# Nanobody swaps against MarR

The target was the multiple antibiotic resistance protein MarR from Candidatus Venteria ishoeyi.

Target sequence: MIVHIMHTGHLLDNKVSTMLKEFAITHVQFNILKVLEAAHPEPLSVGEIKHGVLFSNSDVTRIIDRLVNKKLVERELCPNNRRKMDIKMSSDGFELLKRIAPKLTETFDDYYERNISDKDAQNIISLLKKIKG

Starting nanobody, numbered sequentially along the chain: QVQLQESGGGLVQAGGSLRLSCAASGRILNLLQMGWYRQAPGKERELVATIGNYGGTRYADSVRGRFTIARDNAKNTVYLQMNSLNPEDTAVYYCNAELYDPSGEGSNDYWGQGTQVTVSS

The two are predicted to dock like this:
Amino acid sequence: MIVHIMHTGHLLDNKVSTMLKEFAITHVQFNILKVLEAAHPEPLSVGEIKHGVLFSNSDVTRIIDRLVNKKLVERELCPNNRRKMDIKMSSDGFELLKRIAPKLTETFDDYYERNISDKDAQNIISLLKKIKG
Amino acid sequence: QVQLQESGGGLVQAGGSLRLSCAASGRILNLLQMGWYRQAPGKERELVATIGNYGGTRYADSVRGRFTIARDNAKNTVYLQMNSLNPEDTAVYYCNAELYDPSGEGSNDYWGQGTQVTVSS
Repeated sequence: MIVHIMHTGHLLDNKVSTMLKEFAITHVQFNILKVLEAAHPEPLSVGEIKHGVLFSNSDVTRIIDRLVNKKLVERELCPNNRRKMDIKMSSDGFELLKRIAPKLTETFDDYYERNISDKDAQNIISLLKKIKG
Repeated sequence: QVQLQESGGGLVQAGGSLRLSCAASGRILNLLQMGWYRQAPGKERELVATIGNYGGTRYADSVRGRFTIARDNAKNTVYLQMNSLNPEDTAVYYCNAELYDPSGEGSNDYWGQGTQVTVSS
């Protein structure tokens, strides 16, 4: 059971990463953009982003710096605390996610609809929740 | 805190259509999926449709082909288009957001207040 779950997770991560090459971003960069998208319009700190990512990654600050350099993310000093940084997605970041979304939908719908029924997908989620606690 | 606000419920005749909306706000970290559930009087709450953070959609067998879930990520809003409604679709419809616990120990579910859908024959 455990090795099957770990290997399946790796294969799915590779599938997302391969598709994302077309958009010149990594999976962890994409995940940070999704965290910021979900929080919109609320800005997040670096610590909140690190807390929100799916994968443990010790170098979230460096990855955010790269997203700022790509103009996909904006970083500003907090108006009420100059020692705190507010992070939010730029308009270019939203447009990138808008272009990615149909590609992800096609990729996962082909994978799941051909191999896994909706009932079985719901059962898998239920069983994974028991494992995660 | 996450807050979910449903709208678009109401009274409709059988064969008709409704579009439900769910606006999400607050600090949404680590989103796994959003969805719609429903509860008819005297029945348990049941899944209607889900949409994953990466876009995958799932439907209950009873609504497949009639209902469509969609998300406008820029507005943080999830929609349920309900077509070919019948009286058995009468229920309170609840929006749900499921967030991953960053500790890796389970998940957190957030619920809206619900919106009534009534389908008359």

All structures and binding effects here were computational predictions, with nothing measured experimentally.

## Y54→H and Y59→E

This variant was predicted to associate far less readily than the starting nanobody. In CDR2, Y54 had nestled among MarR's V16, H27, F30 and L104 and hydrogen-bonded to H27, while Y59's backbone bonded to MarR's D118. No reliable complex emerged. Histidine may have underfilled the pocket, or glutamate repelled D118.

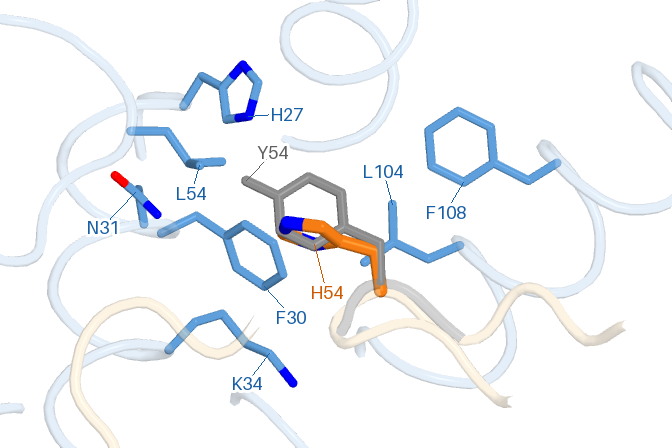
Y54→H overlaid on the earlier pose near MarR's H27, F30 and L104, with the old side chain gray, the new one orange and target residues blue. Only one of the repeated predictions is pictured each time, with dashes for its possible hydrogen bonds; a bond that most other predictions lack is treated as absent in the text.

## N53→E and G104→E

For predicted binding, this pair was severely detrimental. CDR2's N53 had made a backbone hydrogen bond to MarR's K34, and CDR3's G104 had grazed MarR's K132. Glutamates might suit those lysines, yet the variant could not be placed reliably, and the old contacts did not explain why.

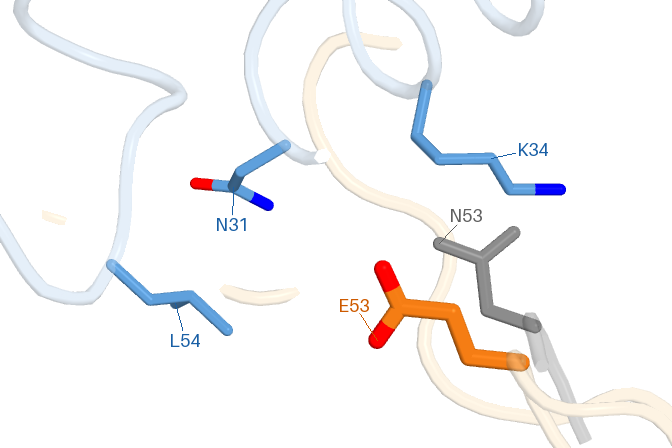
N53→E beside MarR's N31, K34 and L54.

## Y54→F

In simulations, this variant was predicted to bind far less favorably than the current lead and had no dependable placement. Phenylalanine kept the ring but lacked the hydroxyl, suggesting that the hydrogen bond to MarR's H27 was important within this largely hydrophobic pocket.

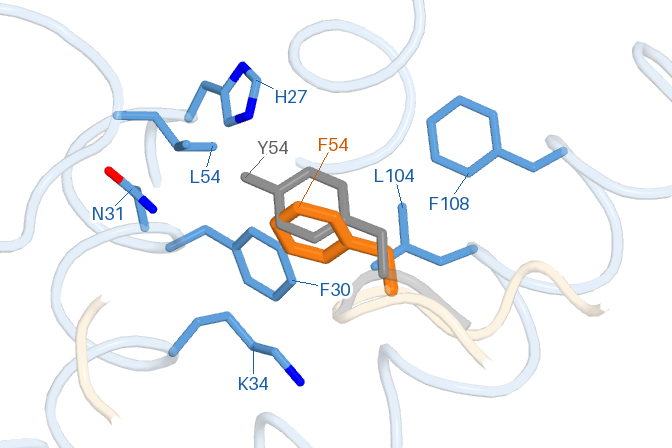
Y54→F overlaid on the earlier pose near MarR's H27, F30 and L104.

## L29→K

Predicted affinity fell sharply. CDR1's L29 had rested against MarR's L44, and with lysine no credible complex formed. Burying a charge at this nonpolar contact was probably costly.

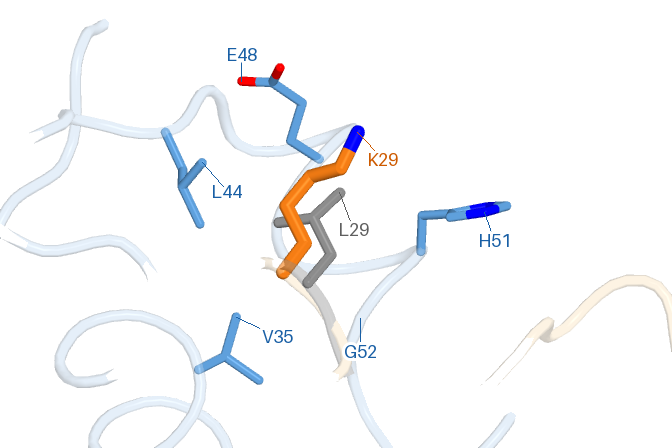
L29→K near MarR's V35, L44 and E48.

## L29→I and Y54→F

With these swaps, the modelled complex weakened greatly and its geometry became uncertain. Isoleucine preserved the nonpolar character facing MarR's L44, but phenylalanine again removed the hydroxyl near MarR's H27. Since Y54→F had done comparable harm alone, this step revealed little about isoleucine.

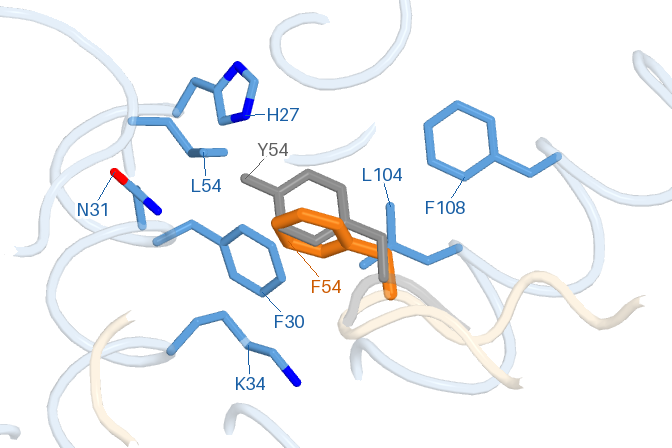
Y54→F overlaid on the earlier pose among MarR's H27, F30 and F108.

## Y54→A and G106→F

The variant was expected to associate much less readily than the current lead. Alanine removed both ring and hydroxyl from the pocket at MarR's H27. CDR3's G106 had shared a backbone hydrogen bond with MarR's K132, which a bulky replacement might disturb. Either could explain why no convincing pose was found.

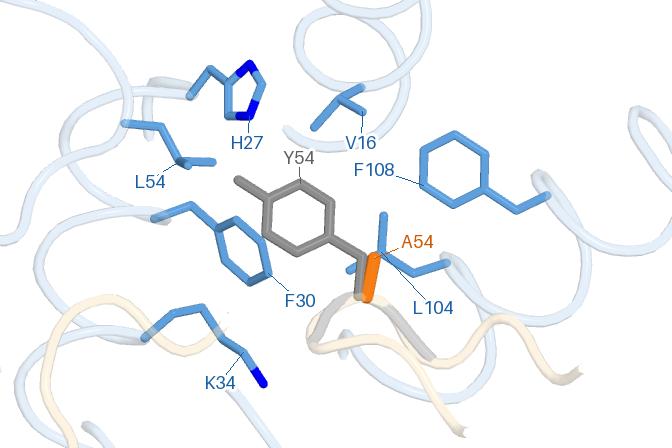
Y54→A overlaid on the earlier pose near MarR's V16, H27 and F30.

## G26→Q and I28→E

As far as computed binding went, these CDR1 swaps were highly detrimental. G26 had skimmed MarR's A39 and E42, and I28 had leaned on its A38. The variant found no settled position, perhaps because glutamate put charge against a nonpolar patch or because the loop needed glycine's flexibility.

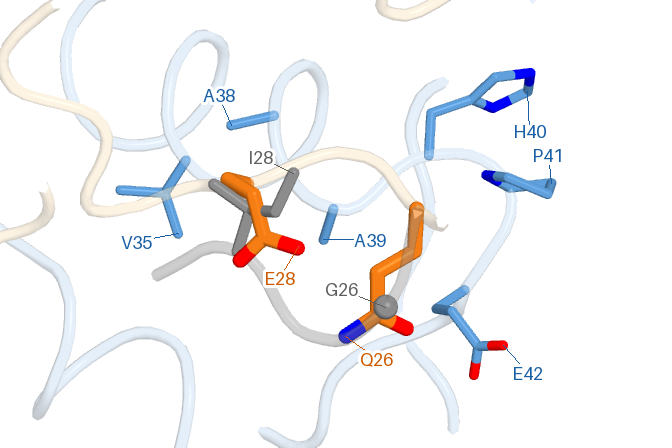
G26→Q and I28→E overlaid on the earlier pose near MarR's A38, A39 and E42.

## R27→F and E105→I

This variant was predicted to bind less favorably than the current lead. CDR1's R27 had formed a salt bridge with MarR's E48 and a hydrogen bond to its P43 backbone. Phenylalanine instead lay against A39, E42 and L44. In CDR3, position 105 traded a faint contact with MarR's K132 for packing against G133, and Y54 lost touch with MarR's V16. Removing arginine's polar bonds was a plausible cause, though it was not isolated.

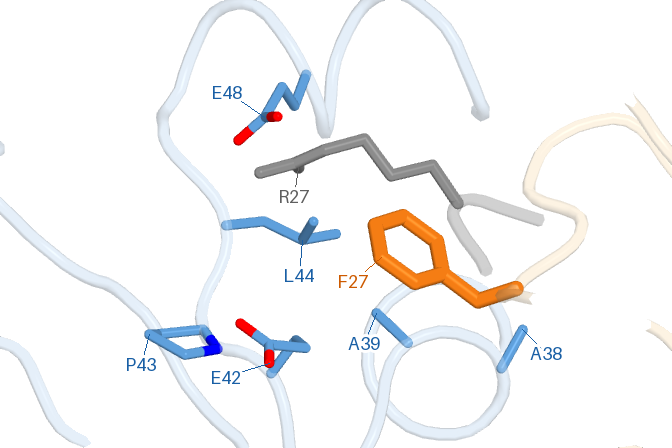
R27→F beside MarR's E42, P43, L44 and E48.

## L29→I, R58→Y and Y100→L

Computed affinity dropped steeply, leaving no trustworthy pose. L29 had touched MarR's L44, and CDR3's Y100 its L54. CDR2's R58 had done more, lying along MarR's Y112, D118 and A121, bonding to the I116 backbone and pairing with D118's charge. Tyrosine could not supply that salt bridge, making it the likeliest suspect.

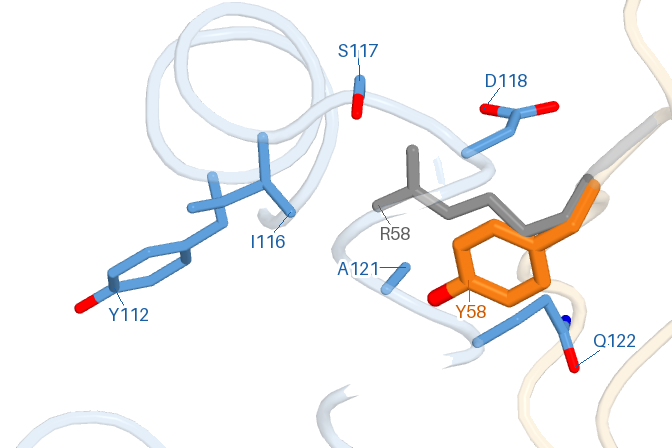
R58→Y near MarR's Y112, I116, D118 and A121.

## L29→I, N53→A and G56→I

Owing to this combination, the predicted complex strengthened, and the variant became the current lead. I29 reached MarR's A38, A39 and G52 as well as L44. In CDR2, where G56 had only brushed MarR's D109, I56 settled against L104 and F108. A53 gave up the backbone bond to MarR's K34, and Y59 lost its bond to D118. Broader hydrophobic contact probably outweighed these losses, although no single swap could be credited.

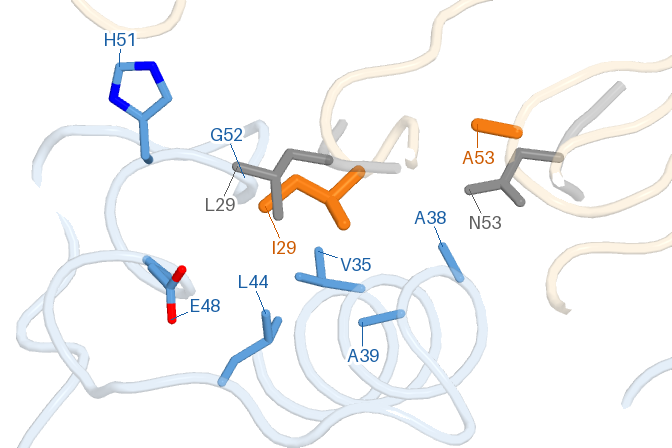
L29→I and N53→A, shown with MarR's A38, A39, L44 and G52.

## R58→Y

This variant was modelled as associating far less readily than the current lead, without a reliable pose. R58 had still formed its salt bridge with MarR's D118 and now bonded to the S117 backbone. The isolated swap suggested that this site needed arginine's charge and reach more than an aromatic surface.

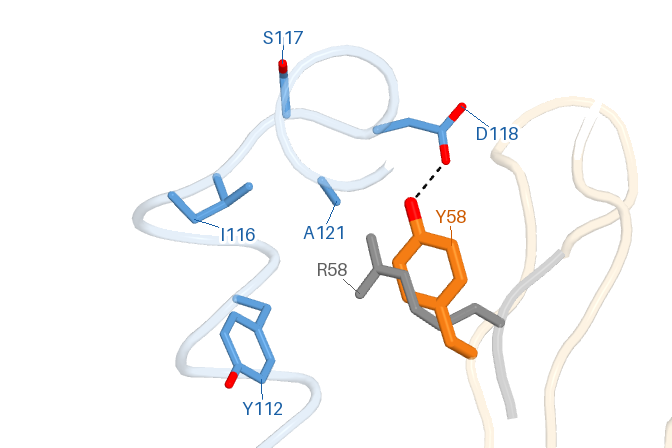
R58→Y beside MarR's Y112, S117 and D118.

## L32→I and Y100→L

For predicted binding, the pair was beneficial, and both swaps were carried forward. CDR1's position 32 stayed peripheral, grazing MarR's K132 but no longer L54. Y100 had covered MarR's G52, V53 and L54, with hydrogen bonds to the G52 and L54 backbones, whereas L100 kept only nonpolar contact with L54.

Elsewhere, the nanobody's L47 and D61 gained backbone bonds to MarR's Q122 and D118 respectively, and Y54 reached MarR's N31, while E98 lost its salt bridge to MarR's K129. The smaller leucine may have let the interface settle differently.

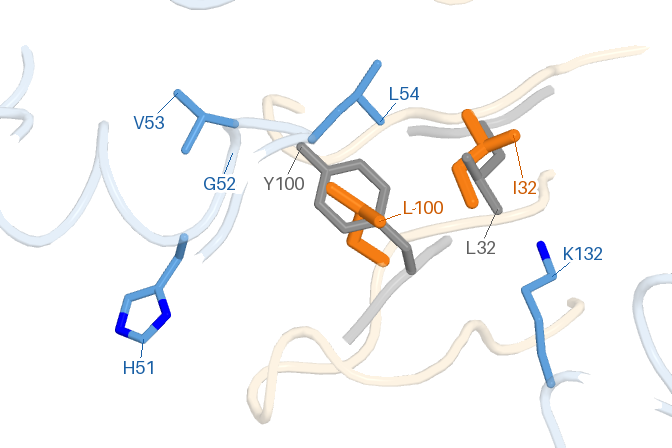
Y100→L and L32→I near MarR's G52, V53, L54 and K132.

## I32→Y

In simulations, this variant's computed binding was far less favorable than that of the current lead. Tyrosine made only glancing contact with MarR's L54 and K132, and the nanobody shifted. Some contacts returned, including the backbone bond from position 53 to MarR's K34, but those from I29 to MarR's A39, L47 to Q122 and Y54 to N31 disappeared. The larger ring may have pushed the nanobody out of position.

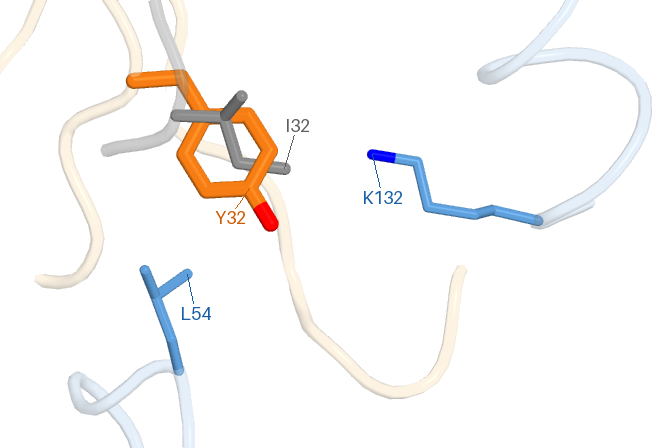
I32→Y beside MarR's L54 and K132.

## E98→D

Predicted affinity increased, and this variant became the current lead. Like the glutamate before it, CDR3's D98 lay against MarR's K129 and formed a salt bridge with K132. The unchanged contacts did not explain the gain, though a shorter acid might pay less for being held still.

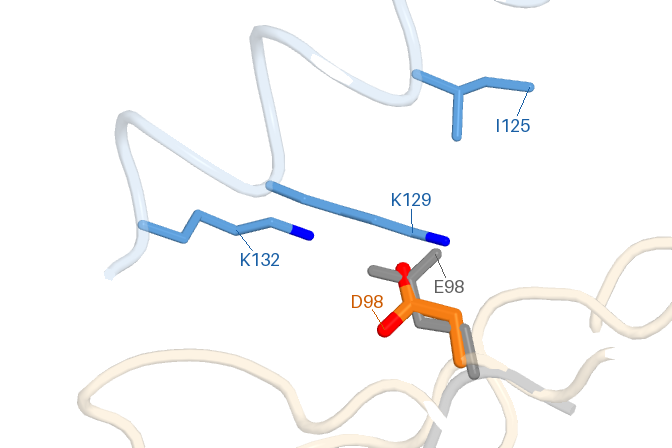
E98→D near MarR's I125, K129 and K132.

## I56→Q and S107→L

With this pair, the modelled complex weakened. The polar Q56 kept contact with MarR's F108 but lost L104. CDR3's S107 had hydrogen-bonded to MarR's K132, whereas leucine simply rested against K129 and K132. Either the reduced hydrophobic cover or the missing bond could have been responsible.

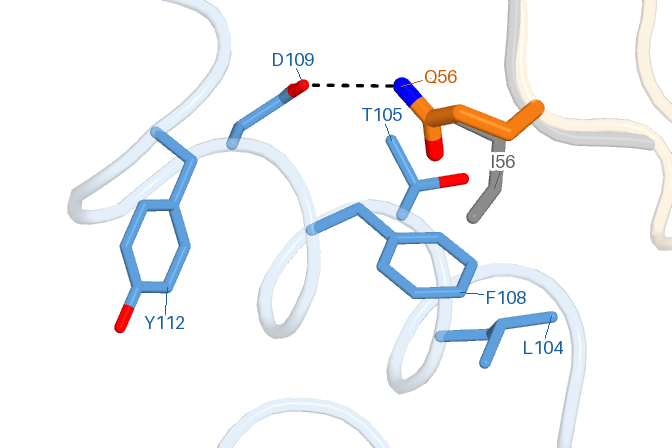
I56→Q near MarR's L104, F108 and Y112.

## N30→M and N96→Y

The variant was predicted to associate much less readily than the current lead. Both asparagines had sat at the fringe, N30 in CDR1 and N96 in CDR3. M30 pressed against MarR's G52 and Y96 hydrogen-bonded to its K129, but the pose moved. The nanobody's I29 traded MarR's A38 and A39 for H51, and Y37 left MarR's Q122. The added bulk seemed to displace established contacts.

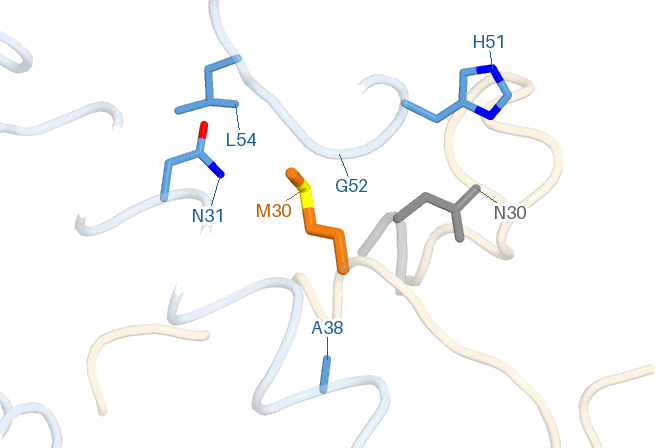
N30→M near MarR's N31, H51 and G52.

## The final design

The best design carried L29→I, L32→I, N53→A, G56→I, E98→D and Y100→L. It was predicted to bind far better than the starting nanobody, with a confidently modelled interface.

Final sequence: QVQLQESGGGLVQAGGSLRLSCAASGRIINLIQMGWYRQAPGKERELVATIGAYGITRYADSVRGRFTIARDNAKNTVYLQMNSLNPEDTAVYYCNADLLDPSGEGSNDYWGQGTQVTVSS

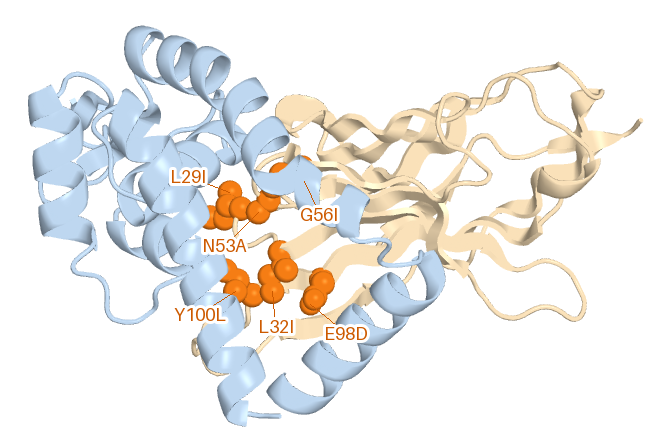
The whole final complex, with MarR pale blue, the nanobody pale orange and side chains that differ from the start as orange spheres.

## What MarR wants from a binder

The predictions most clearly favored two CDR2 anchors: tyrosine at 54, bonding to MarR's H27 beside F30 and L104, and arginine at 58, pairing with MarR's D118. They also favored aliphatic side chains at 29, against MarR's A38, A39 and L44, at 56, against L104 and F108, and at 100, against L54, although these gains came only in combinations.

Complementary charges flanked these contacts. The favored design kept R27 by MarR's E42 and E48, and set D98, D109 and the hydroxyl of S107 against MarR's K129 and K132. Aspartate was preferred to glutamate at 98.

The predictions argued against removing Y54's hydroxyl, replacing R58 with tyrosine, putting lysine at 29 or placing a large ring at 32. Enlarging 30 and 96 together was also disfavored, as new contacts at the edge came with a shift in the whole pose.